The target is a serine endoprotease from Enterobacteriaceae, possibly a single domain of it.

Target sequence: MNLELQQSSQSQVDSSTIFSGIEGAEMSNKGQDKGVVVSSVKANSPAAQIGLKKGDVIIGANQQPVKNIAELRKILDSKPSVLALNIQRGDSSIYLLMQ

Starting minibinder sequence: SIKYFVLKLLGKAKNASEELKQKVEEAINKLSELIKKLKKEQRERVNKDLFDLVNFLLDLEKKGEITEKDIKEILKRIEEITKKIEKILAQN

A model of the two together, with the target as the first chain:
């Protein structure tokens, strides 16, 4: 097993490296293509203002499934006019919109 | 923002009348102002409705050609959400 691959799959990134409009969240892959976990959210940040909370799992963005950070980054690299997130929060689906 | 997305799509609608575009602009402005009046828990009650509107806008953007019929549908959806929010606010 390549250590680089294992480290990459467990690495946390700041959400600003993905999209500045959601700055202030620490994110990591949930693993097994199950989405992007929000591990922390800085108070009064853009991420907090759109309603992201610790423990959220991002499973979709702009009608596209999100299996990992790379996919989320690809969707956001297109500079979409809005960001519409589908979030799994516990047993509930939550819908967040960037204003 | 949803407002800016709507305005962007109006600009792409080659054959929609200026009257229709003005009605949509007024409707989205009104919706935007009403949203500001919602308390946090009230806003959460309409998140799905706003999400569905955004999905429709995304579908139109992917389609490429935006017809007058599409613009009328945007107006209808905005007005439906406005009525729901007005009902929620009336309970304050």
């Amino acid at each position: 097993m390549n250590l680089e691959l294992q480290q990459s799959s467990q690495s946390q990134v700041d959400s600003s490296t993905i999209f500045s409009g959601i700055e202030g969240a620490e994110m990591s892959n949930k693993g097994q293509d199950k989405g992007v976990v929000v591990s922390s959210v800085k108070a009064n940040s853009p991420a907090a203002q759109i309603g992201l909370k610790k423990g959220d799992v991002i499973i979709g963005a702009n009608q596209q499934p999100v299996k990992n950070i790379a996919e989320l980054r690809k969707i956001l690299d297109s500079k979409p006019s809005v960001l519409a997130l589908n979030i799994q929060r516990g047993d509930s689906s939550i819908y967040l919109l960037m204003q | 923002s949803i407002k800016y997305f709507v305005l962007k799509l109006l600009g792409k609608a080659k054959n929609a009348s200026e009257e229709l575009k003005q009605k949509v602009e007024e409707a989205i402005n009104k919706l935007s102002e009403l949203i500001k009046k919602l308390k946090k828990e009230q806003r959460e009650r309409v998140n799905k409705d706003l999400f569905d509107l955004v999905n429709f806008l995304l579908d139109l953007e992917k389609k490429g050609e935006i017809t007058e019929k599409d613009i009328k549908e945007i107006l209808k959806r905005i007005e439906e959400i406005t009525k729901k929010i007005e009902k929620i606010l009336a309970q304050n």

All structures and changes in binding described here are computed predictions, and none has been checked by measurement.

## Variant 1: Y4D, K8R, L58M

With Y4D, K8R and L58M, the binder comes out ahead of the starting design in the prediction. On its first helix, Arg8 keeps lysine's hydrogen bond to target Ser81, while position 4 has no steady contact before or after. On its third helix, Met58 lies against target Asn62 and Gln63, as leucine did.

Binder Ile2 gains contact with target Gln99, and target Leu97 trades binder Phe51 for Leu50. No single substitution can be credited, and all three enter the running best.

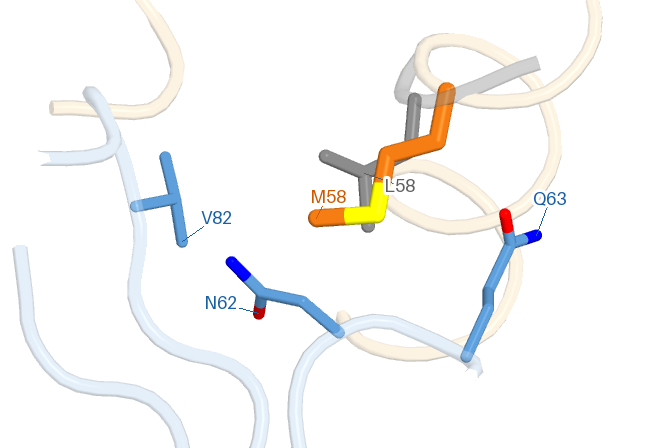
L58M beside target Asn62, Gln63 and Val82, with the old side chain gray, the new one orange and target residues blue. In every panel, a dashed line is a polar contact in that particular model; the text goes by what most predictions agree on, which may be fewer bonds.

## Variant 2: I2L, K40Y, N47F

The combination I2L, K40Y and N47F ranks far lower than the running best, and the pose shifts. Leu2 only grazes target Val82 and Gln99, where isoleucine packed. Lys40 and Asn47 hydrogen-bonded to the target backbone at Ala48 and Tyr95, respectively. Both bonds go, leaving Tyr40 without a steady partner and Phe47 against target Leu96. The new ring contact apparently cannot offset these losses.

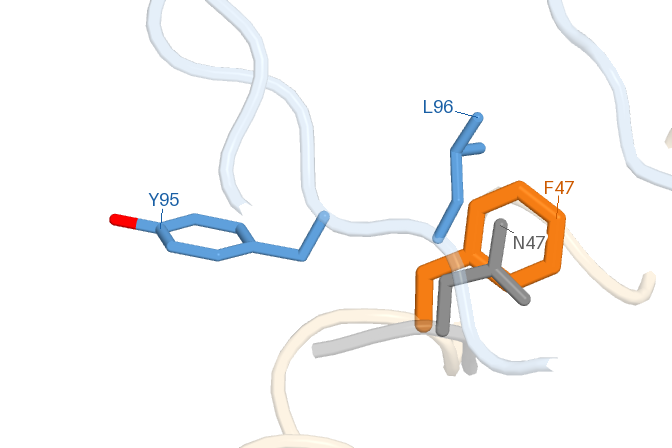
N47F with target Tyr95 and Leu96.

## Variant 3: I2N, M58Q, K62T

I2N, M58Q and K62T give a binder expected to be much weaker, with no reliable placement on the target. Polar amides replace Ile2, which packed against target Val82 and Gln99, and Met58, which covered target Asn62 and Gln63. Threonine may also be too short to keep binder Lys62's hydrogen bond to Gln63.

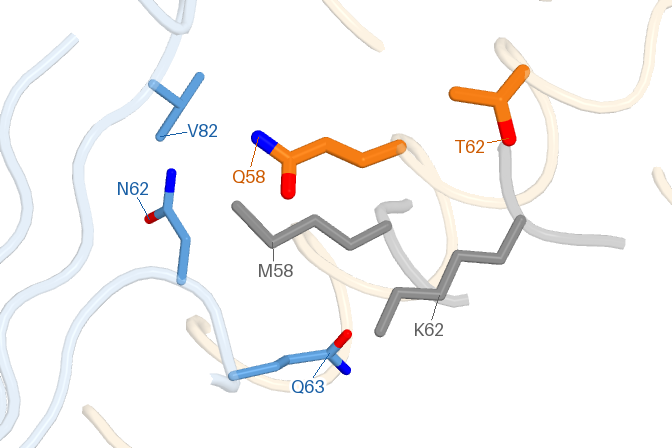
M58Q and K62T near target Asn62, Gln63 and Val82.

## Variant 4: K40L

K40L alone is predicted to bind more tightly. This third-helix position exchanges a hydrogen bond to the backbone of target Ala48 for packing against target Gly51, and binder Asn47 gains packing on target Tyr95. Glycine leaves the backbone exposed, and leucine may cover it at less cost than holding a flexible, charged lysine in place. Leu40 joins the running best.

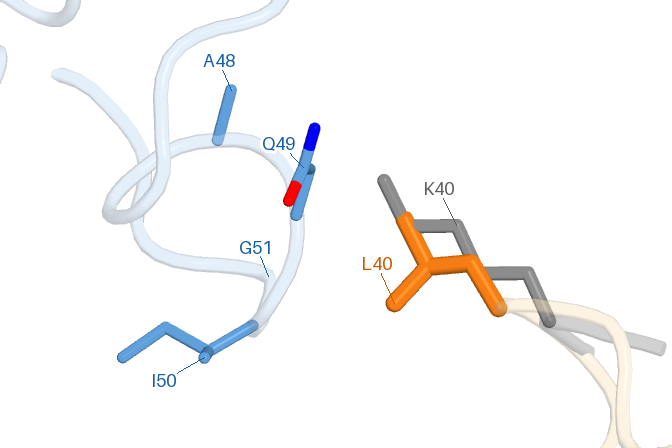
K40L with target Ala48, Gln49, Ile50 and Gly51.

## Variant 5: F5Y, N55H, M58T

Together, F5Y, N55H and M58T fall far behind in the prediction, and no dependable pose emerges. Binder Phe5 had only brushed target Ser81 and Val82. Asn55 made a backbone hydrogen bond with target Gln63, and Met58 packed on Asn62 and Gln63. A bulkier histidine and a shorter threonine may disturb that patch, though the tyrosine could also contribute.

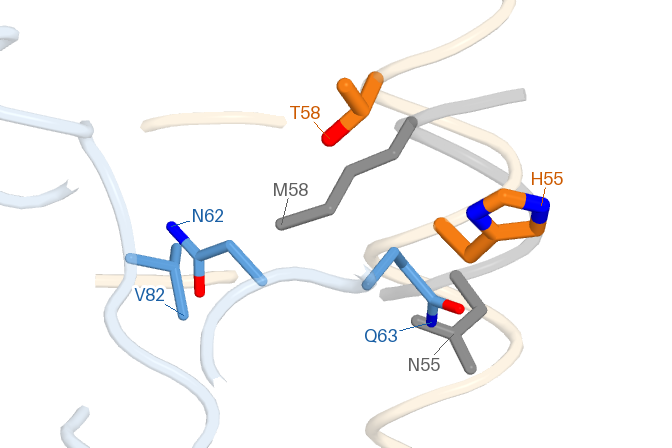
M58T and N55H near target Asn62, Gln63 and Val82.

## Variant 6: N47M, F51A, K62N

The variant carrying N47M, F51A and K62N ranks much lower. Binder Phe51 spanned the target's strand residues Ala84, Leu85 and Tyr95, whereas alanine reaches only Tyr95. Met47 spreads over target Tyr95, Leu96 and Leu97 but gives up asparagine's bond to the Tyr95 backbone. The binder's new Asn62 loses the hydrogen bond to target Gln63. Removing the central ring plausibly leaves a hollow, although its cost is not isolated.

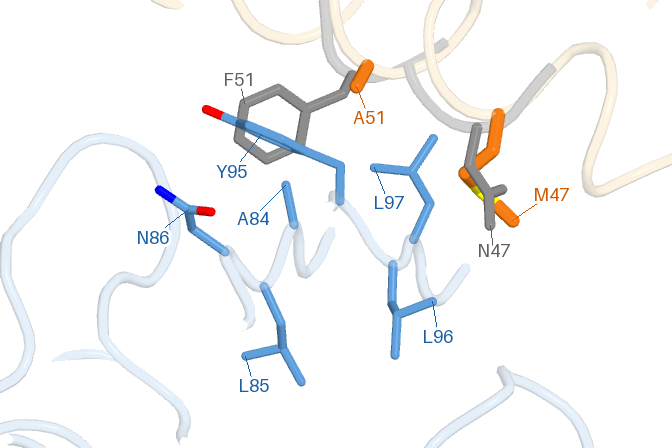
N47M and F51A against target Ala84, Leu85, Asn86, Tyr95, Leu96 and Leu97.

## Variant 7: K48I

K48I is predicted to bind far more weakly. Isoleucine still contacts target Tyr95, but distant contacts disappear: binder Ser1 with target Gln99, Ile2 with Val82, and Leu40 with Gly51. Lysine's flexible chain can lie along an aromatic ring while its charge stays in water, so replacing it may alter how the whole binder sits.

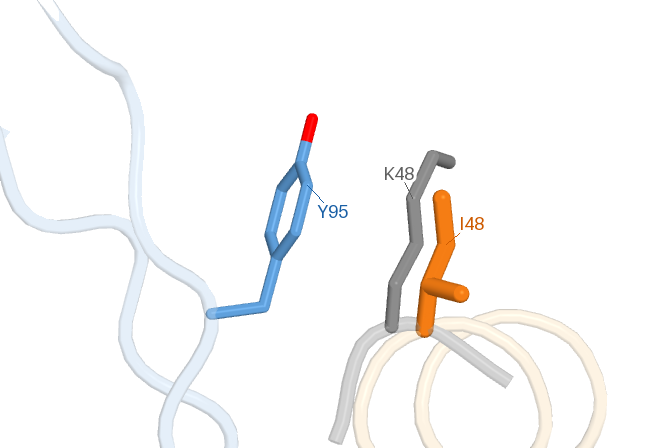
K48I beside target Tyr95.

## Variant 8: E44V

E44V comes out far behind in the prediction. Binder Glu44 only skims target Gly51, and valine makes no steady contact. Binder Ser1 and Ile2 lose their packing on target Gln99 and Val82, respectively. The local contacts do not explain so large a drop, though the lost charge or valine's poorer fit to a helix may matter.

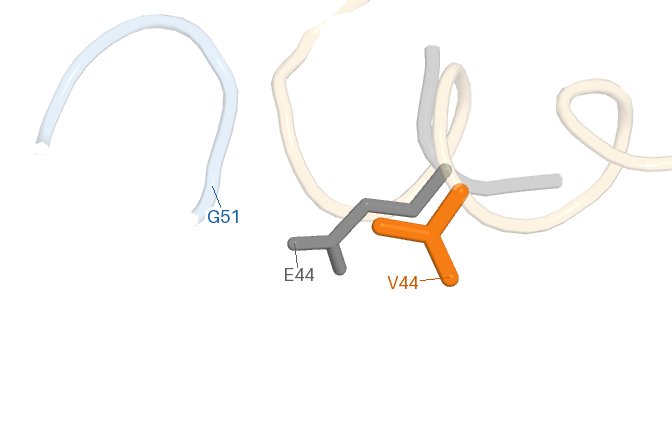
E44V near target Gly51.

## Variant 9: F5M, M58L, I85V

With F5M, M58L and I85V, the design ranks higher. Flexible Met5 settles against target Val82, which phenylalanine hardly reached. The restored Leu58 keeps the contacts with target Asn62 and Gln63, and binder position 85, on the fourth helix, stays clear of the target.

Binder Phe51 gains target Asn86 and Val54 gains Ala84, while Ile2 loses Val82. The binder may sit more snugly on the strands, but the credit cannot be divided. All three substitutions are carried forward.

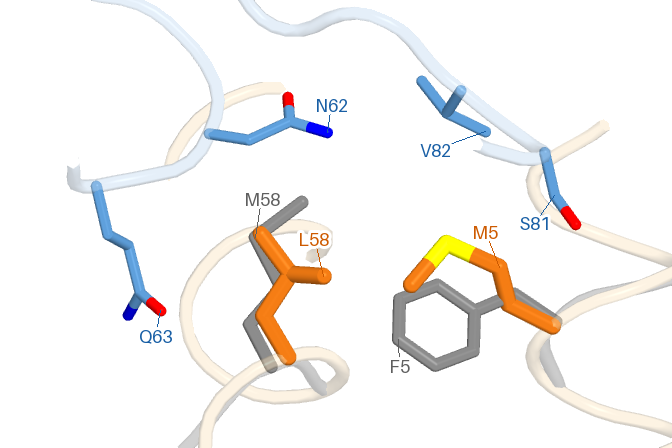
M58L and F5M with target Asn62, Gln63, Ser81 and Val82.

## Variant 10: L40P, L50I, D59S

L40P, L50I and D59S yield a much weaker binder in the prediction. Pro40 loses leucine's by now faint contact with target Gln49, and proline tends to disrupt helices. Ser59 cannot keep aspartate's hydrogen bond to target Gln63. Ile50 still meets target Leu97, but binder Asn47 and Val54 leave that residue, and Val54 also leaves Ala84, suggesting a displaced third helix.

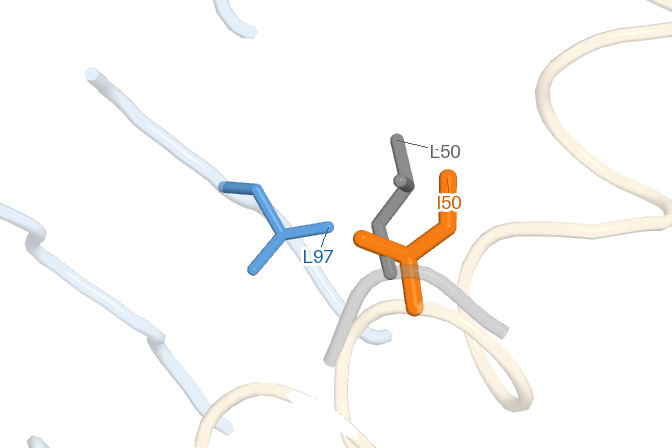
L50I against target Leu97.

## Variant 11: K48L, F51D, N55L

Combining K48L, F51D and N55L ranks far lower and leaves the pose uncertain. Binder Lys48 had rested on target Tyr95, Asn55 on Gln63, and Phe51 across Ala84, Leu85, Asn86 and Tyr95. Burying a charged aspartate on that largely nonpolar patch is probably costly, though the two leucines may add to the damage.

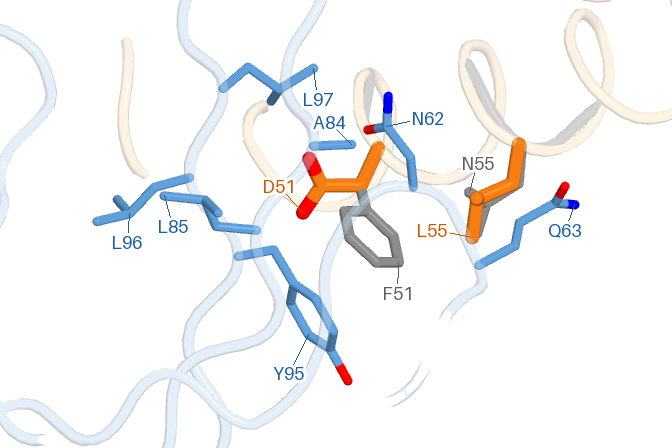
F51D and N55L, overlaid on the earlier design's pose, with target Asn62, Gln63, Ala84, Leu85, Tyr95, Leu96 and Leu97.

## Variant 12: K48S, F51Y, V54F

K48S, F51Y and V54F are expected to weaken binding greatly. Ser48 still touches target Tyr95, but Tyr51 keeps only Ala84 and Tyr95 of phenylalanine's partners. Phe54 reaches target Asn62 and abandons Leu97.

Binder Asn55 gains a hydrogen bond to target Gln63, yet Met5 loses Val82, Arg8 loses Ser81, and Leu58 loses Asn62. The added bulk may prop the surfaces apart.

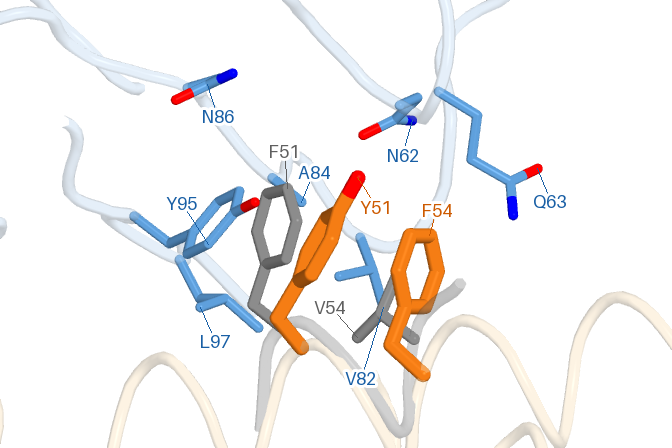
F51Y and V54F among target Asn62, Gln63, Val82, Ala84, Asn86, Tyr95 and Leu97.

## Variant 13: D4L, L89Q, N92Q

The set D4L, L89Q and N92Q ranks lower. Leu4 brushes target Ser81, where aspartate had no steady contact. Binder positions 89, on the fourth helix, and 92, at the chain's end, stay off the target throughout. The contacts offer no clear explanation.

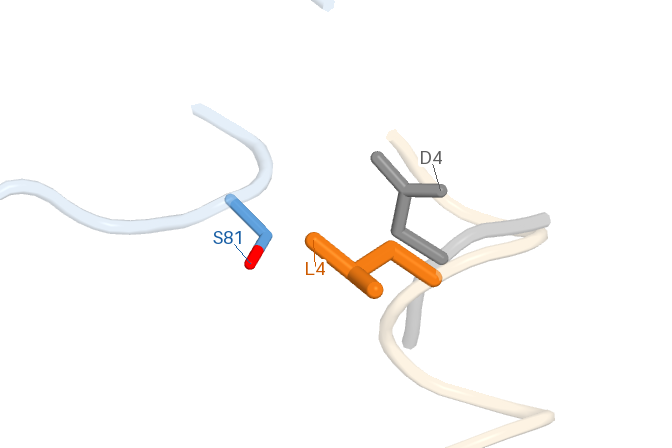
D4L near target Ser81.

## Variant 14: I2T, R8T, N55Q

With I2T, R8T and N55Q, predicted binding is much weaker. Thr2 swaps packing on target Gln99 for an extra hydrogen bond, and Gln55 makes a similar exchange at target Gln63. Thr8 loses arginine's bond to target Ser81, while binder Asn47 leaves target Leu97 and Val54 leaves Ala84. The new bonds, which must compete with water, seemingly fail to repay these losses.

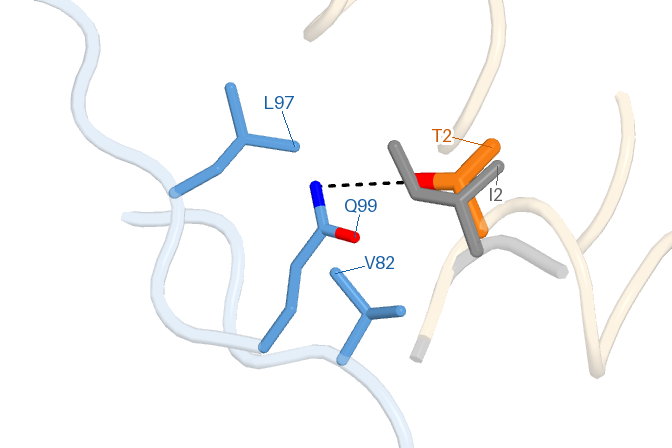
I2T with target Val82, Leu97 and Gln99.

## Variant 15: R8Q, K48Y, L58Q

R8Q, K48Y and L58Q put the design far behind in the prediction. Gln8 loses the bond to target Ser81, Tyr48 keeps contact with Tyr95, and Gln58 only grazes Gln63, where leucine covered both it and Asn62. Binder Phe51 also loses target Asn86, Val54 loses Ala84, and Lys62 loses its bond to Gln63. A polar side chain at 58 may seat the helix less well.

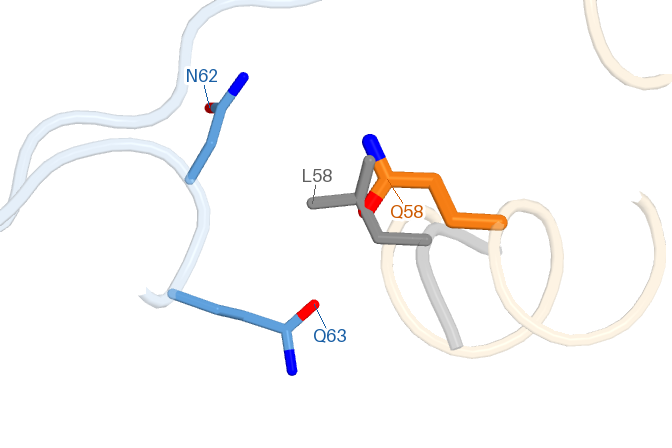
L58Q beside target Asn62 and Gln63.

## Variant 16: R8I, L40F, V54I

R8I, L40F and V54I rank far lower, without a trustworthy pose. Isoleucine cannot reproduce Arg8's side-chain bond to target Ser81, and Phe40 enlarges a residue that only just touched target Gln49. Binder Val54 fitted among target Val82, Ala84 and Leu97, where even one more carbon might crowd the site.

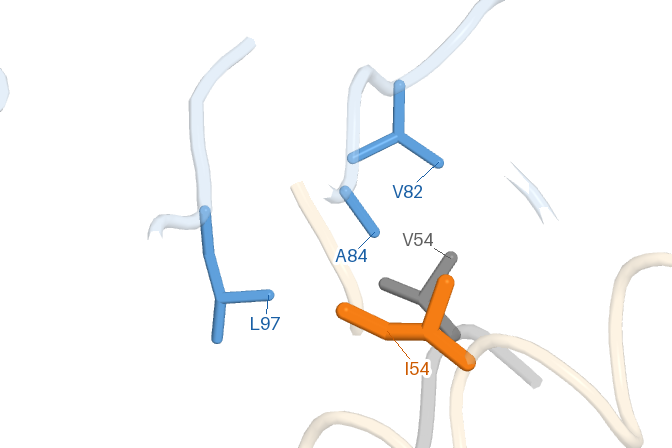
V54I among target Val82, Ala84 and Leu97.

## What this target wants

The best design overall is variant 9, which carries Y4D, F5M, K8R, K40L and I85V. It ranks far higher than the start, and its interface is predicted with confidence.

Final sequence: SIKDMVLRLLGKAKNASEELKQKVEEAINKLSELIKKLKLEQRERVNKDLFDLVNFLLDLEKKGEITEKDIKEILKRIEEITKKVEKILAQN

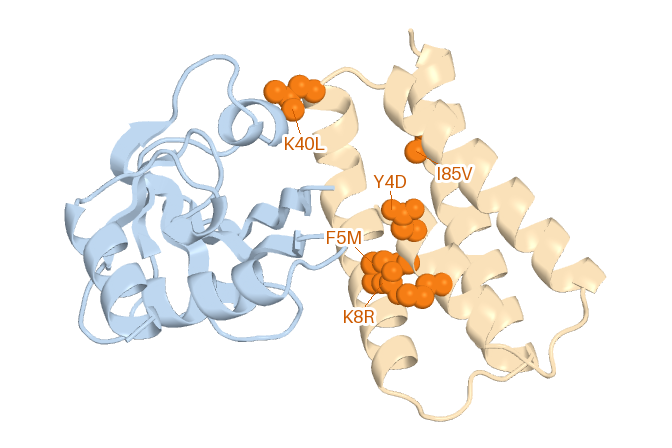
The final complex, with the target pale blue, the binder pale orange and side chains that differ from the start as orange spheres.

The predictions favor a nonpolar center on the binder's third helix. Phe51 covers target Ala84, Leu85, Asn86 and Tyr95, compact Val54 meets Val82, Ala84 and Leu97, and Leu50 adds contact with Leu97. On one side, binder Asn47 bonds to the backbone of target Tyr95, with Lys48 against that residue. On the other, binder Asn55, Asp59 and Lys62 hydrogen-bond with target Gln63, beside leucine or methionine at 58.

At the binder's N-terminal end, the predictions favor Ser1 and Ile2 against target Gln99, Met5 on Val82, and a long hydrogen-bond donor at 8 for Ser81.

Single substitutions give the clearest predicted preferences: leucine over lysine at binder position 40, and avoidance of valine at 44 and isoleucine at 48. The other cautions rest on combined changes and are less certain. They argue against a small or charged residue or a tyrosine at 51, extra bulk at 54, polar residues at 58, shorter side chains at 8, 59 and 62, and trading packing for extra hydrogen bonds.